The target was a DUF952 domain-containing protein from Devosia: MVYKIVSPGVWRLAQSSTAVPPMPVDQADGFIHLSTARQLNETLALHFAGRSEVVLLAVITSQIAGDLKWETSRGGDLFPHLYGVLPSQAIAWHQQIAVAVDGTCALPERVR

The starting binder was an antibody Fv: VH: QVQLQQSGPELEKPGASVKISCKASGYTSTSYFTNWVKQSHGKSLEWIGLIFHGNGKTSYNQKFRGKATLTVDKSSSTAYMDLLSLTSEDSAVYFCARNDYFDYYLEYWGSGTPVTVSS VL: DIELTQSPAIMSASPGEKVTMTCSASSSGGLIHWYQQKSGTSPKRWIYDAITLASGVPGRFSGSGSGNSYSLTISSVEAEDDATYYCQQYNEKRMTFGSGTKVEIK

Predicted structure:
């Protein structure tokens, strides 16, 4: 599993279409930013602190494997980058979560 | 607390170029986009394009390709727009406006920079 | 080509009246957002993700719609609502603004 964080509005749109829409930063960089389970807490703290409603999407890695690349990014770590469309059917589950003002978040146990 | 401060009014002749600035203050993350929007007198808003402060990548409305050039200076948190080959049709108020990481709406707006091109 | 059509272009209302304006999108692939602009000022974020009021927006404002058709409603207008309202969509790598609905409070 790799993970994507979207707004509730973006998730509602994705449920009525064949694809999860790219975020502004995905458009700018030319690939969809994803995270591993270990990378989620830092990503949430850096970019989503104080957001009372975000939606965590669990992405089935095998359904995007053809376009998935692992590239060096923040801190020199390898991050999963999707060079293509994120199909709505590739989403195994979703969960609304809140990110505290200090950037902390209680992740679901199924995040592995 | 984010404020976008734009450069002052410009008066130019046809054929000239102008450079407009938009400086962000009041702290922000580095993951944000500066958009530029044109508003001619008594008319609607036209999106010109955006630039990502993280890597300088741009996206333009096709109508403004060749007319507008967007750049950033990361060290000063300042975005720039150059308008080239000015005509009277370029006379307008130009706004900078900002969205961040996953928001497609423009949360913060500058006060606007009037540009007048003499006929 | 992506277009947002707003209707009406101009409307007048007396204080206490209910007003509704519409935004029709040529594409259903993006979320609709609304901005209020008063004469001589910058636009302000007003309603985002079609239905969510921005901070500080009075509760008399509401947004609705889905697909290609969206509305902004003021349940009981007040003098301070005299402004132009713009819808906006991001879709297919561009931001598009509607032509605006000017609300004049008499």
């Amino acid at each position: 599993m790799v993970y994507k964080i979207v707004s509730p509005g973006v998730w509602r749109l994705a449920q009525s279409s064949t694809a999860v829409p790219p975020m502004p930063v995905d458009q700018a960089d030319g690939f969809i930013h994803l995270s591993t389970a270990r990378q989620l807490n830092e990503t949430l703290a850096l970019h989503f602190a104080g957001r009372s409603e975000v939606v965590l999407l669990a992405v089935i890695t095998s359904q995007i494997a053809g376009d998935l690349k692992w590239e060096t990014s923040r801190g020199g770590d390898l991050f999963p980058h999707l060079y293509g469309v994120l199909p709505s059917q590739a989403i195994a589950w979703h969960q609304q979560i809140a990110v505290a003002v200090d950037g902390t978040c209680a992740l679901p146990e199924r995040v592995r | 607390q984010v404020q976008l401060q734009q450069s002052g009014p410009e008066l130019e002749k046809p054929g000239a170029s102008v450079k407009i600035s938009c400086k962000a203050s009041g702290y922000t993350s580095t993951s944000y986009f500066t958009n530029w929007v044109k508003q001619s007198h008594g008319k609607s808003l036209e999106w010109i394009g955006l630039i990502f402060h993280g890597n300088g990548k741009t996206s333009y409305n096709q109508k403004f390709r060749g007319k507008a050039t967007l750049t950033v200076d990361k060290s000063s948190s300042t975005a720039y727009m150059d308008l080239l080959s000015l005509t009277s049709e370029d006379s307008a108020v130009y706004f900078c406006a900002r969205n961040d990481y996953f928001d497609y709406y423009l949360e913060y707006w500058g006060s606007g920079t009037p540009v007048t091109v003499s006929s | 080509d992506i277009e947002l059509t707003q209707s009406p272009a101009i409307m007048s209302a007396s204080p206490g009246e209910k007003v509704t304006m519409t935004c029709s999108a040529s594409s259903s692939g993006g979320l609709i957002h609304w901005y209020q602009q008063k004469s001589g000022t910058s636009p302000k974020r007003w309603i985002y993700d079609a239905i969510t009021l921005a901070s500080g927006v009075p509760g008399r404002f509401s947004g609705s719609g889905s697909g290609n058709s969206y509305s902004l409603t003021i349940s009981s207008v007040e003098a301070e609502d005299d402004a132009t309202y713009y819808c906006q969509q991001y879709n297919e790598k561009r931001m598009t603004f509607g032509s605006g609905t000017k609300v004049e409070i008499k």

Antibody residues are marked HC for the heavy chain and LC for the light chain, and unmarked residues belong to the target. Numbering runs sequentially along each chain and follows no antibody scheme. All structures and outcomes here were computed predictions, and no binding was measured.

The site included a largely nonpolar stretch from M23 to A28, with H47, F48 and R51 nearby. In the starting model, HC F33 and HC F52 lay against V25 and A28. From CDR-H3, HC Y101 and HC F102 reached F48, while HC D100 formed a salt bridge with R51. LC L31 covered the helical residues G9, V10 and L13. Each mutant was made from and compared with the working design, the best found up to that point.

## Mutant 1: HC 33, HC 99 and LC 90

The combination of HC F33M, HC N99W and LC Y90H was inferior by the score and was set aside. The HC F33 ring had covered P24, V25 and A28, whereas methionine only grazed P24 and A28. Histidine at LC 90 lost the tyrosine's contact with Q27. Tryptophan at HC 99 did settle against P24, and HC Y104 gained a hydrogen bond to Q27. The lost aromatic packing may have outweighed these gains, though no single mutation could be blamed.

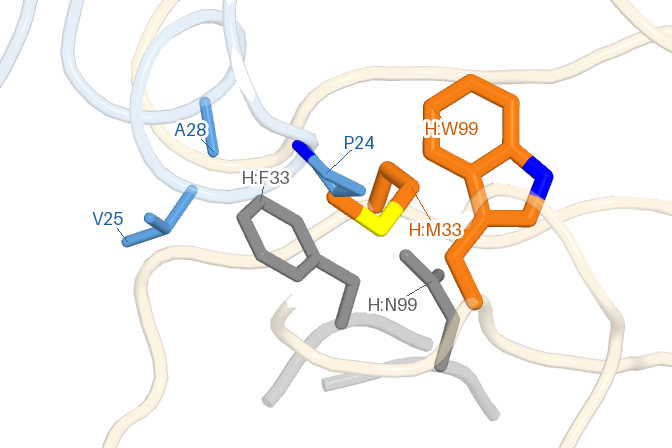
HC F33M and HC N99W beside P24, V25 and A28, with old side chains in gray, new ones in orange and target residues in blue. These views use one predicted model apiece and draw its polar contacts as dashes; the description keeps to bonds found in a majority of the models.

## Mutant 2: HC 102 and HC 104

Pairing HC F102D with HC Y104F gave an inferior score, and neither was kept. In CDR-H3, HC F102 had lain among V6, S7, M23, F48, R51 and V54. Aspartate still touched M23 and F48 and made a salt bridge with R51, but the other contacts disappeared. Phenylalanine at HC 104 retained P24 and added Q27. Plausibly, the salt bridge did not repay the cost of stripping water from a carboxylate in such nonpolar surroundings.

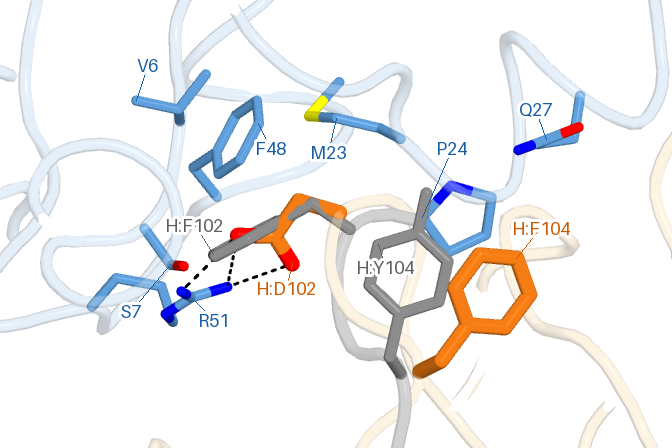
HC F102D and HC Y104F with V6, S7, M23, P24, Q27, F48 and R51.

## Mutant 3: HC 31 and HC 33

HC S31H with HC F33K was far inferior to the working design, which stayed in place. These CDR-H1 positions had supplied a hydrogen bond to H47 and a ring over P24, V25 and A28. The mutant could not be placed reliably on the target, so its contacts were unknown. A lysine charge facing a nonpolar patch was a likely difficulty, but its effect was not separated from that of the histidine.

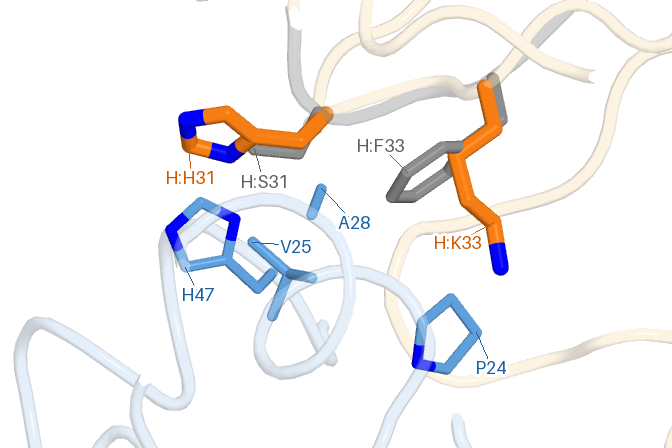
HC F33K and HC S31H laid onto the working design's pose, near P24, V25, A28 and H47.

## Mutant 4: HC 52, HC 99 and LC 90

By the score, the mutant carrying HC F52W, HC N99F and LC Y90L was inferior, and it was dropped. Tryptophan in CDR-H2 met V25 and A28 just as phenylalanine had, and the new ring at HC 99 pressed against P24. Leucine at LC 90, however, scarcely reached Q27. As in mutant 1, a bulky HC 99 came together with loss of the LC tyrosine, and either could have been responsible.

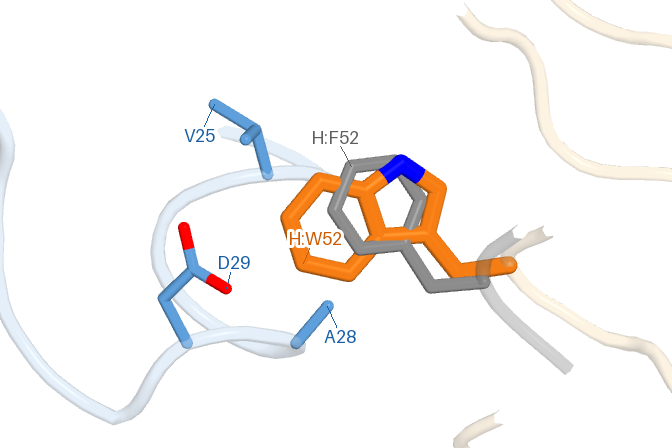
HC F52W next to V25, A28 and D29.

## Mutant 5: LC 91

LC N91Y left the score essentially unchanged and was not adopted. Neither asparagine nor tyrosine at this CDR-L3 position made a lasting contact with the target, so the added ring apparently had nothing to engage.

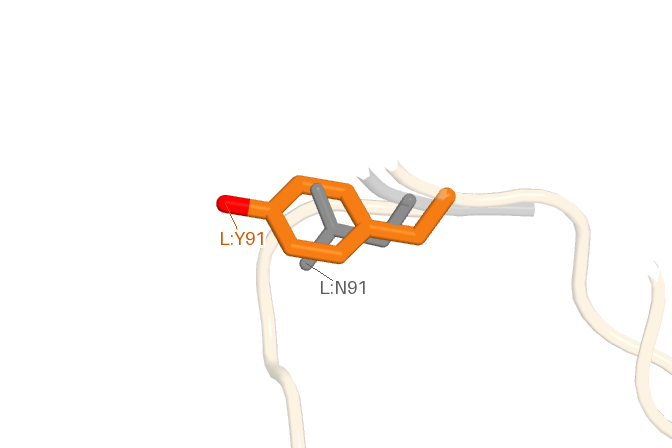
LC N91Y, with no target residue near enough to be drawn.

## Mutant 6: HC 33, HC 102 and LC 49

Together, HC F33L, HC F102L and LC D49Y proved inferior and were discarded. Leucine at HC 33 kept only a glancing contact with P24. Leucine at HC 102 preserved much of the ring's packing, gaining I5 but losing S7 and V54. In CDR-L2, tyrosine kept the aspartate's contact with G9, reached V10 and hydrogen-bonded to S7 and, through backbone, to R12. Meanwhile LC L31 lost G9 and V10, so the tyrosine's gains may have come partly at a neighbor's expense.

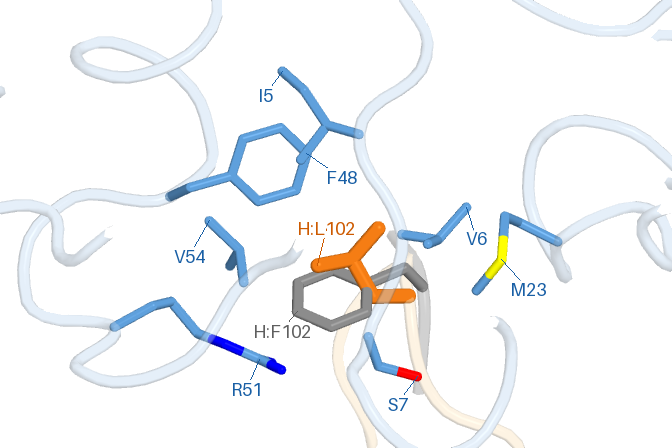
HC F102L among I5, V6, S7, M23, F48, R51 and V54.

## Mutant 7: HC 101, HC 102 and LC 29

HC Y101F, HC F102I and LC G29Y scored about level with the working design, which was retained. Phenylalanine at HC 101 kept the tyrosine's packing on V25, H47 and F48, and its backbone hydrogen-bonded to that of V25. Isoleucine at HC 102 held only M23, F48 and R51, while the new CDR-L1 tyrosine reached P21. A smaller hydrophobic residue thus seemed acceptable at HC 102, unless the other mutations masked its cost.

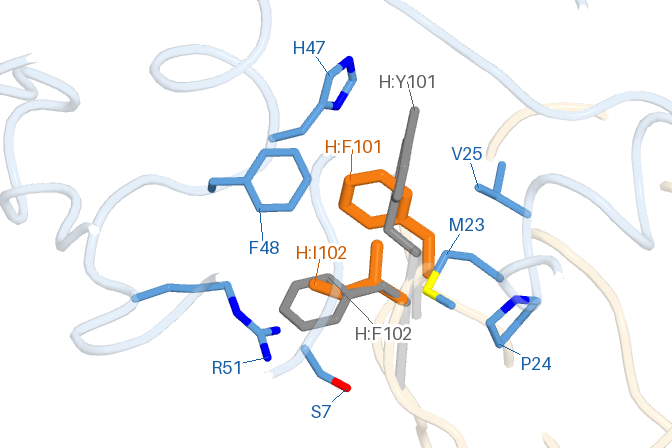
HC F102I and HC Y101F with S7, M23, P24, V25, H47, F48 and R51.

## Mutant 8: HC 33

On its own, HC F33L made little difference to the score and was not carried forward. Leucine held P24 but gave up V25 and A28, and HC Y101 lost H47 and F48. In possible compensation, HC F52 reached P24 and HC Y104 hydrogen-bonded to Q27. An aromatic ring was therefore dispensable here, and this mutation alone did not account for mutant 6.

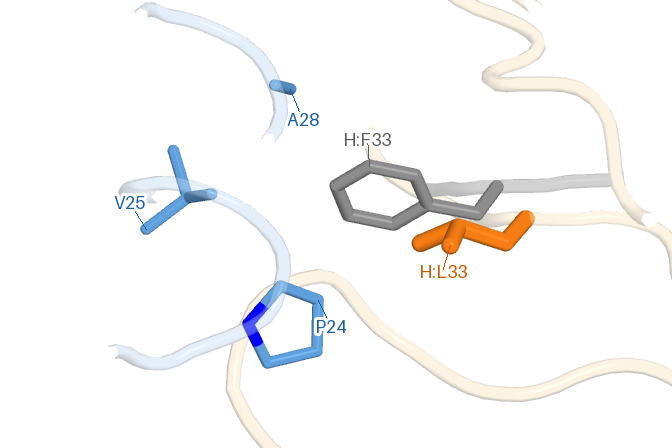
HC F33L facing P24, V25 and A28.

## Mutant 9: HC 102

The single mutation HC F102H was inferior by the score, so phenylalanine stayed. Histidine retained only M23 and F48, although CDR-L3 gained contacts with P24 and Q27. Isoleucine had also covered less surface in mutant 7 without an overall penalty, which suggested that the polarity of the imidazole mattered more than its smaller footprint.

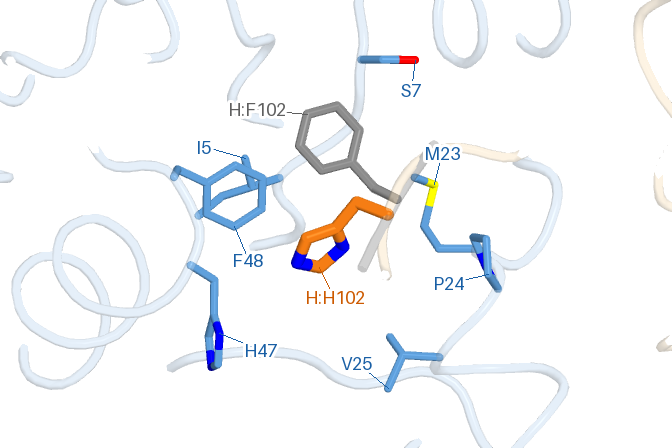
HC F102H with I5, S7, M23, P24, V25, H47 and F48.

## Mutant 10: HC 55 and HC 102

With HC N55V and HC F102Y, the score was comparable, and the working design stood. Valine could not replace the asparagine's hydrogen bond to D29, but nearby HC K57 formed a salt bridge with that residue. Tyrosine at HC 102 lost V6, S7 and V54, yet lay against M23, F48 and R51 and hydrogen-bonded to the arginine. Its ring presumably preserved the nonpolar face that this spot favored.

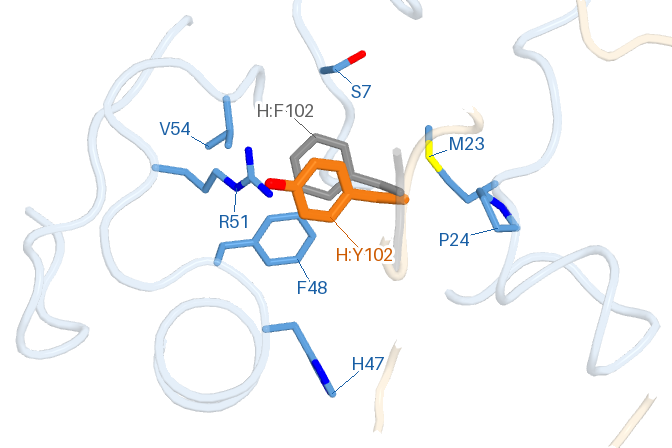
HC F102Y amid S7, M23, P24, H47, F48, R51 and V54.

## Mutant 11: LC 28, LC 31 and LC 49

LC S28F, LC L31K and LC D49E produced a far inferior score, and none was kept. Previously, LC S28 had brushed L13, LC L31 had covered G9, V10 and L13, and LC D49 had rested on G9. No dependable arrangement of the mutant complex emerged. Replacing leucine with a charge against a nonpolar helix surface was a reasonable suspect, but there were no new contacts to test that reading.

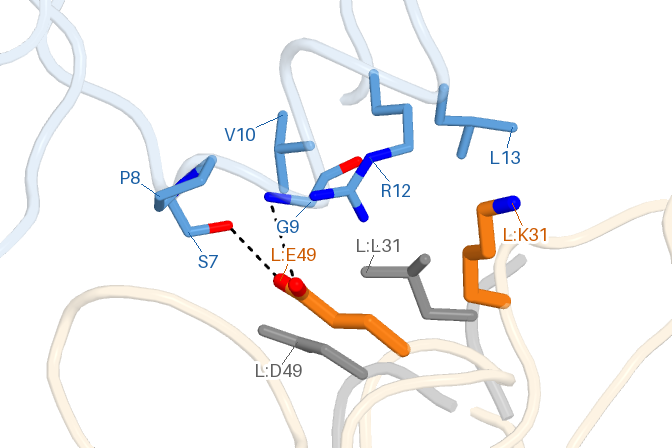
LC D49E and LC L31K near S7, P8, G9, V10, R12 and L13.

## Mutant 12: HC 102 and LC 49

HC F102E combined with LC D49N was inferior and went no further. Glutamate kept S7, M23, F48 and R51, forming a salt bridge with the last, but lost V6 and V54. Asparagine at LC 49 stayed on G9 and added a backbone hydrogen bond with R12, while LC L31 lost V10. The result echoed mutant 2 and strengthened the inference that an acid suited HC 102 poorly, even with an arginine in reach.

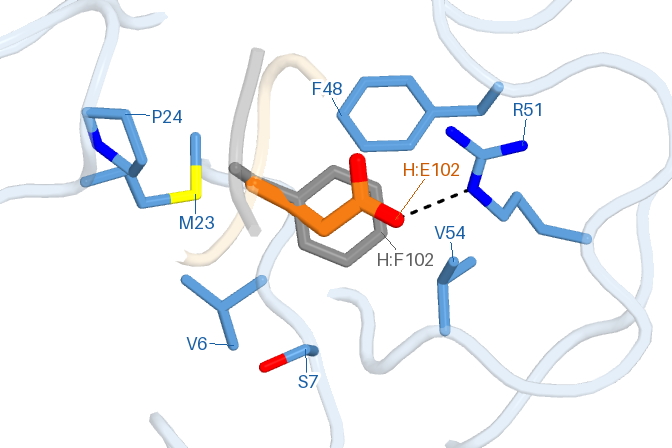
HC F102E with V6, S7, M23, P24, F48, R51 and V54.

## Mutant 13: HC 31

HC S31R was neither superior nor inferior by the score, and serine remained. Arginine gave up the hydrogen bond to H47 and merely skimmed V25. That bond evidently counted for little, and tolerance of so large a change pointed toward HC F33K as the greater problem in mutant 3.

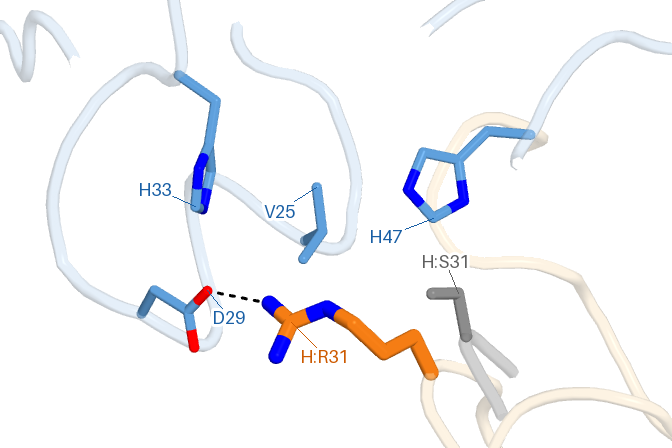
HC S31R near V25, D29, H33 and H47.

## Mutant 14: HC 101

HC Y101Q was superior by the score and entered the working design. Tyrosine had leaned on V25, H47 and F48. Glutamine kept the packing on V25, made a backbone-to-backbone hydrogen bond with it, and hydrogen-bonded to H47. Elsewhere, HC S31 lost its bond to H47, and HC F102 lost V6 and S7. Because the V25 backbone bond had also appeared in mutant 7 without a net gain, pairing the glutamine with H47 seemed the likelier source of the advantage.

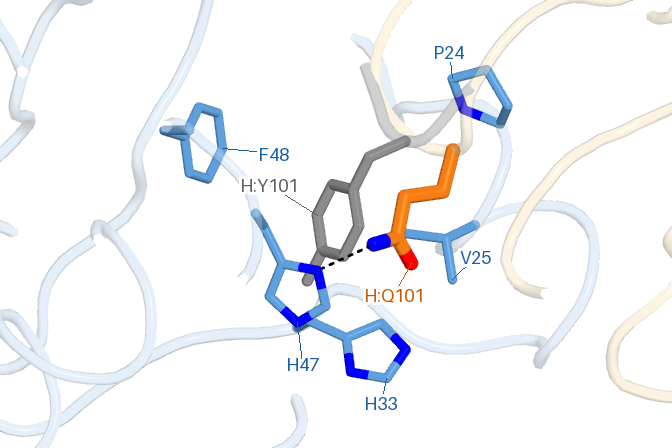
HC Y101Q beside P24, V25, H33, H47 and F48.

## Mutant 15: HC 52 and LC 93

Adding HC F52Y and LC K93L to the design carrying HC Y101Q gave a superior score, and both were kept. Tyrosine covered V25 and A28 as phenylalanine had. In CDR-L3, lysine had hardly touched Q27, whereas leucine fitted against Q27 and A28. LC Y90 also gained packing on P24 and a hydrogen bond to Q27, and HC Y104 reached V10. The contacts suggested that leucine extended the nonpolar cover of this helix, although neither mutation was tested alone.

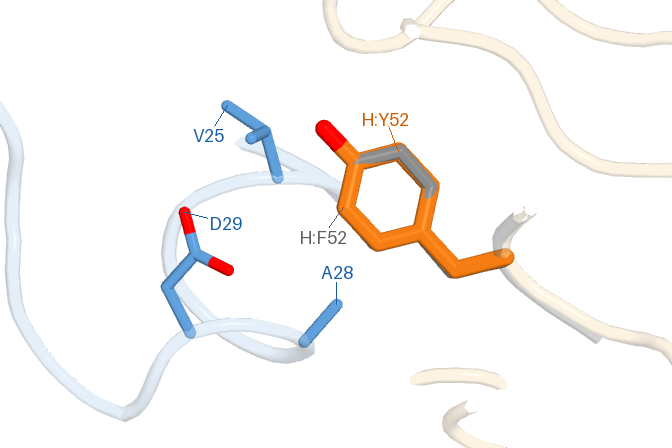
HC F52Y alongside V25, A28 and D29.

## Mutant 16: HC 31, HC 99 and LC 30

The mutant with HC S31D, HC N99Q and LC G30V was superior to the updated working design and replaced it. Before and after, these positions only brushed H47, P24 and L13, respectively. The aspartate also came lightly against R74, perhaps with some electrostatic benefit, and LC L31 gained packing on V10. These small changes did not clearly explain the result.

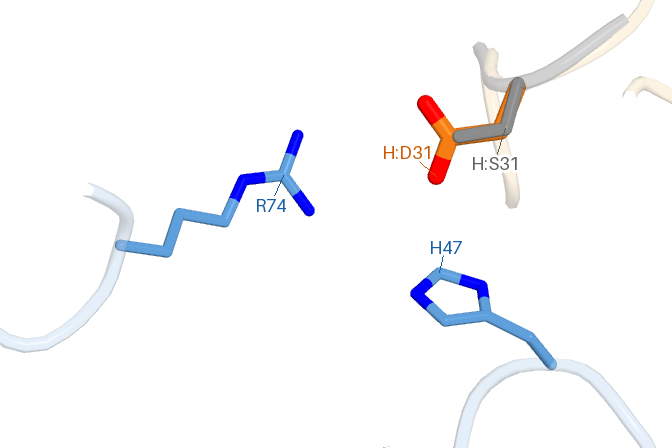
HC S31D with H47 and R74.

## The resulting design

The best design was mutant 16, far superior by the score to the starting Fv. It carried HC S31D, HC F52Y, HC N99Q, HC Y101Q, LC G30V and LC K93L, and its interface was predicted with confidence.

Its sequence was: VH: QVQLQQSGPELEKPGASVKISCKASGYTSTDYFTNWVKQSHGKSLEWIGLIYHGNGKTSYNQKFRGKATLTVDKSSSTAYMDLLSLTSEDSAVYFCARQDQFDYYLEYWGSGTPVTVSS VL: DIELTQSPAIMSASPGEKVTMTCSASSSGVLIHWYQQKSGTSPKRWIYDAITLASGVPGRFSGSGSGNSYSLTISSVEAEDDATYYCQQYNELRMTFGSGTKVEIK

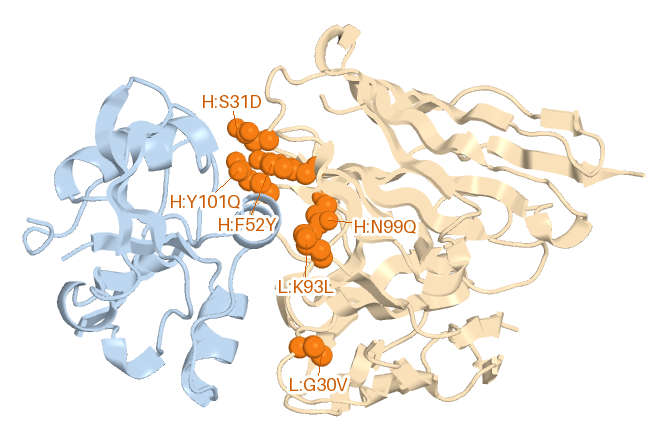
The whole final complex, with the target in pale blue, the binder in pale orange and side chains that differ from the start as orange spheres.

## What the target favored

The predictions favored nonpolar cover for the stretch from M23 to A28, supplied by HC F33, HC Y52, HC Y104, LC Y90 and LC L93, with leucine an acceptable substitute at HC 33. At HC 102 they favored a hydrophobic side chain against M23 and F48: phenylalanine was retained, and isoleucine and tyrosine were tolerated in combinations. LC L31 provided aliphatic cover for G9, V10 and L13.

Polar partners surrounded this core. Glutamine at HC 101, bonded to H47, was the only mutation shown to help on its own. In the final model, HC D100 and HC D103 paired with R51, HC N55 bonded to D29, and LC Y90 bonded to Q27.

The predictions argued against histidine at HC 102 and, on the less direct evidence of combined mutations, against acids there, lysine at HC 33 or LC 31, and a bulky HC 99 coupled with loss of LC Y90. Overall, they favored keeping charge off the nonpolar patches and placing polar side chains where a partner lay at the edge of that surface.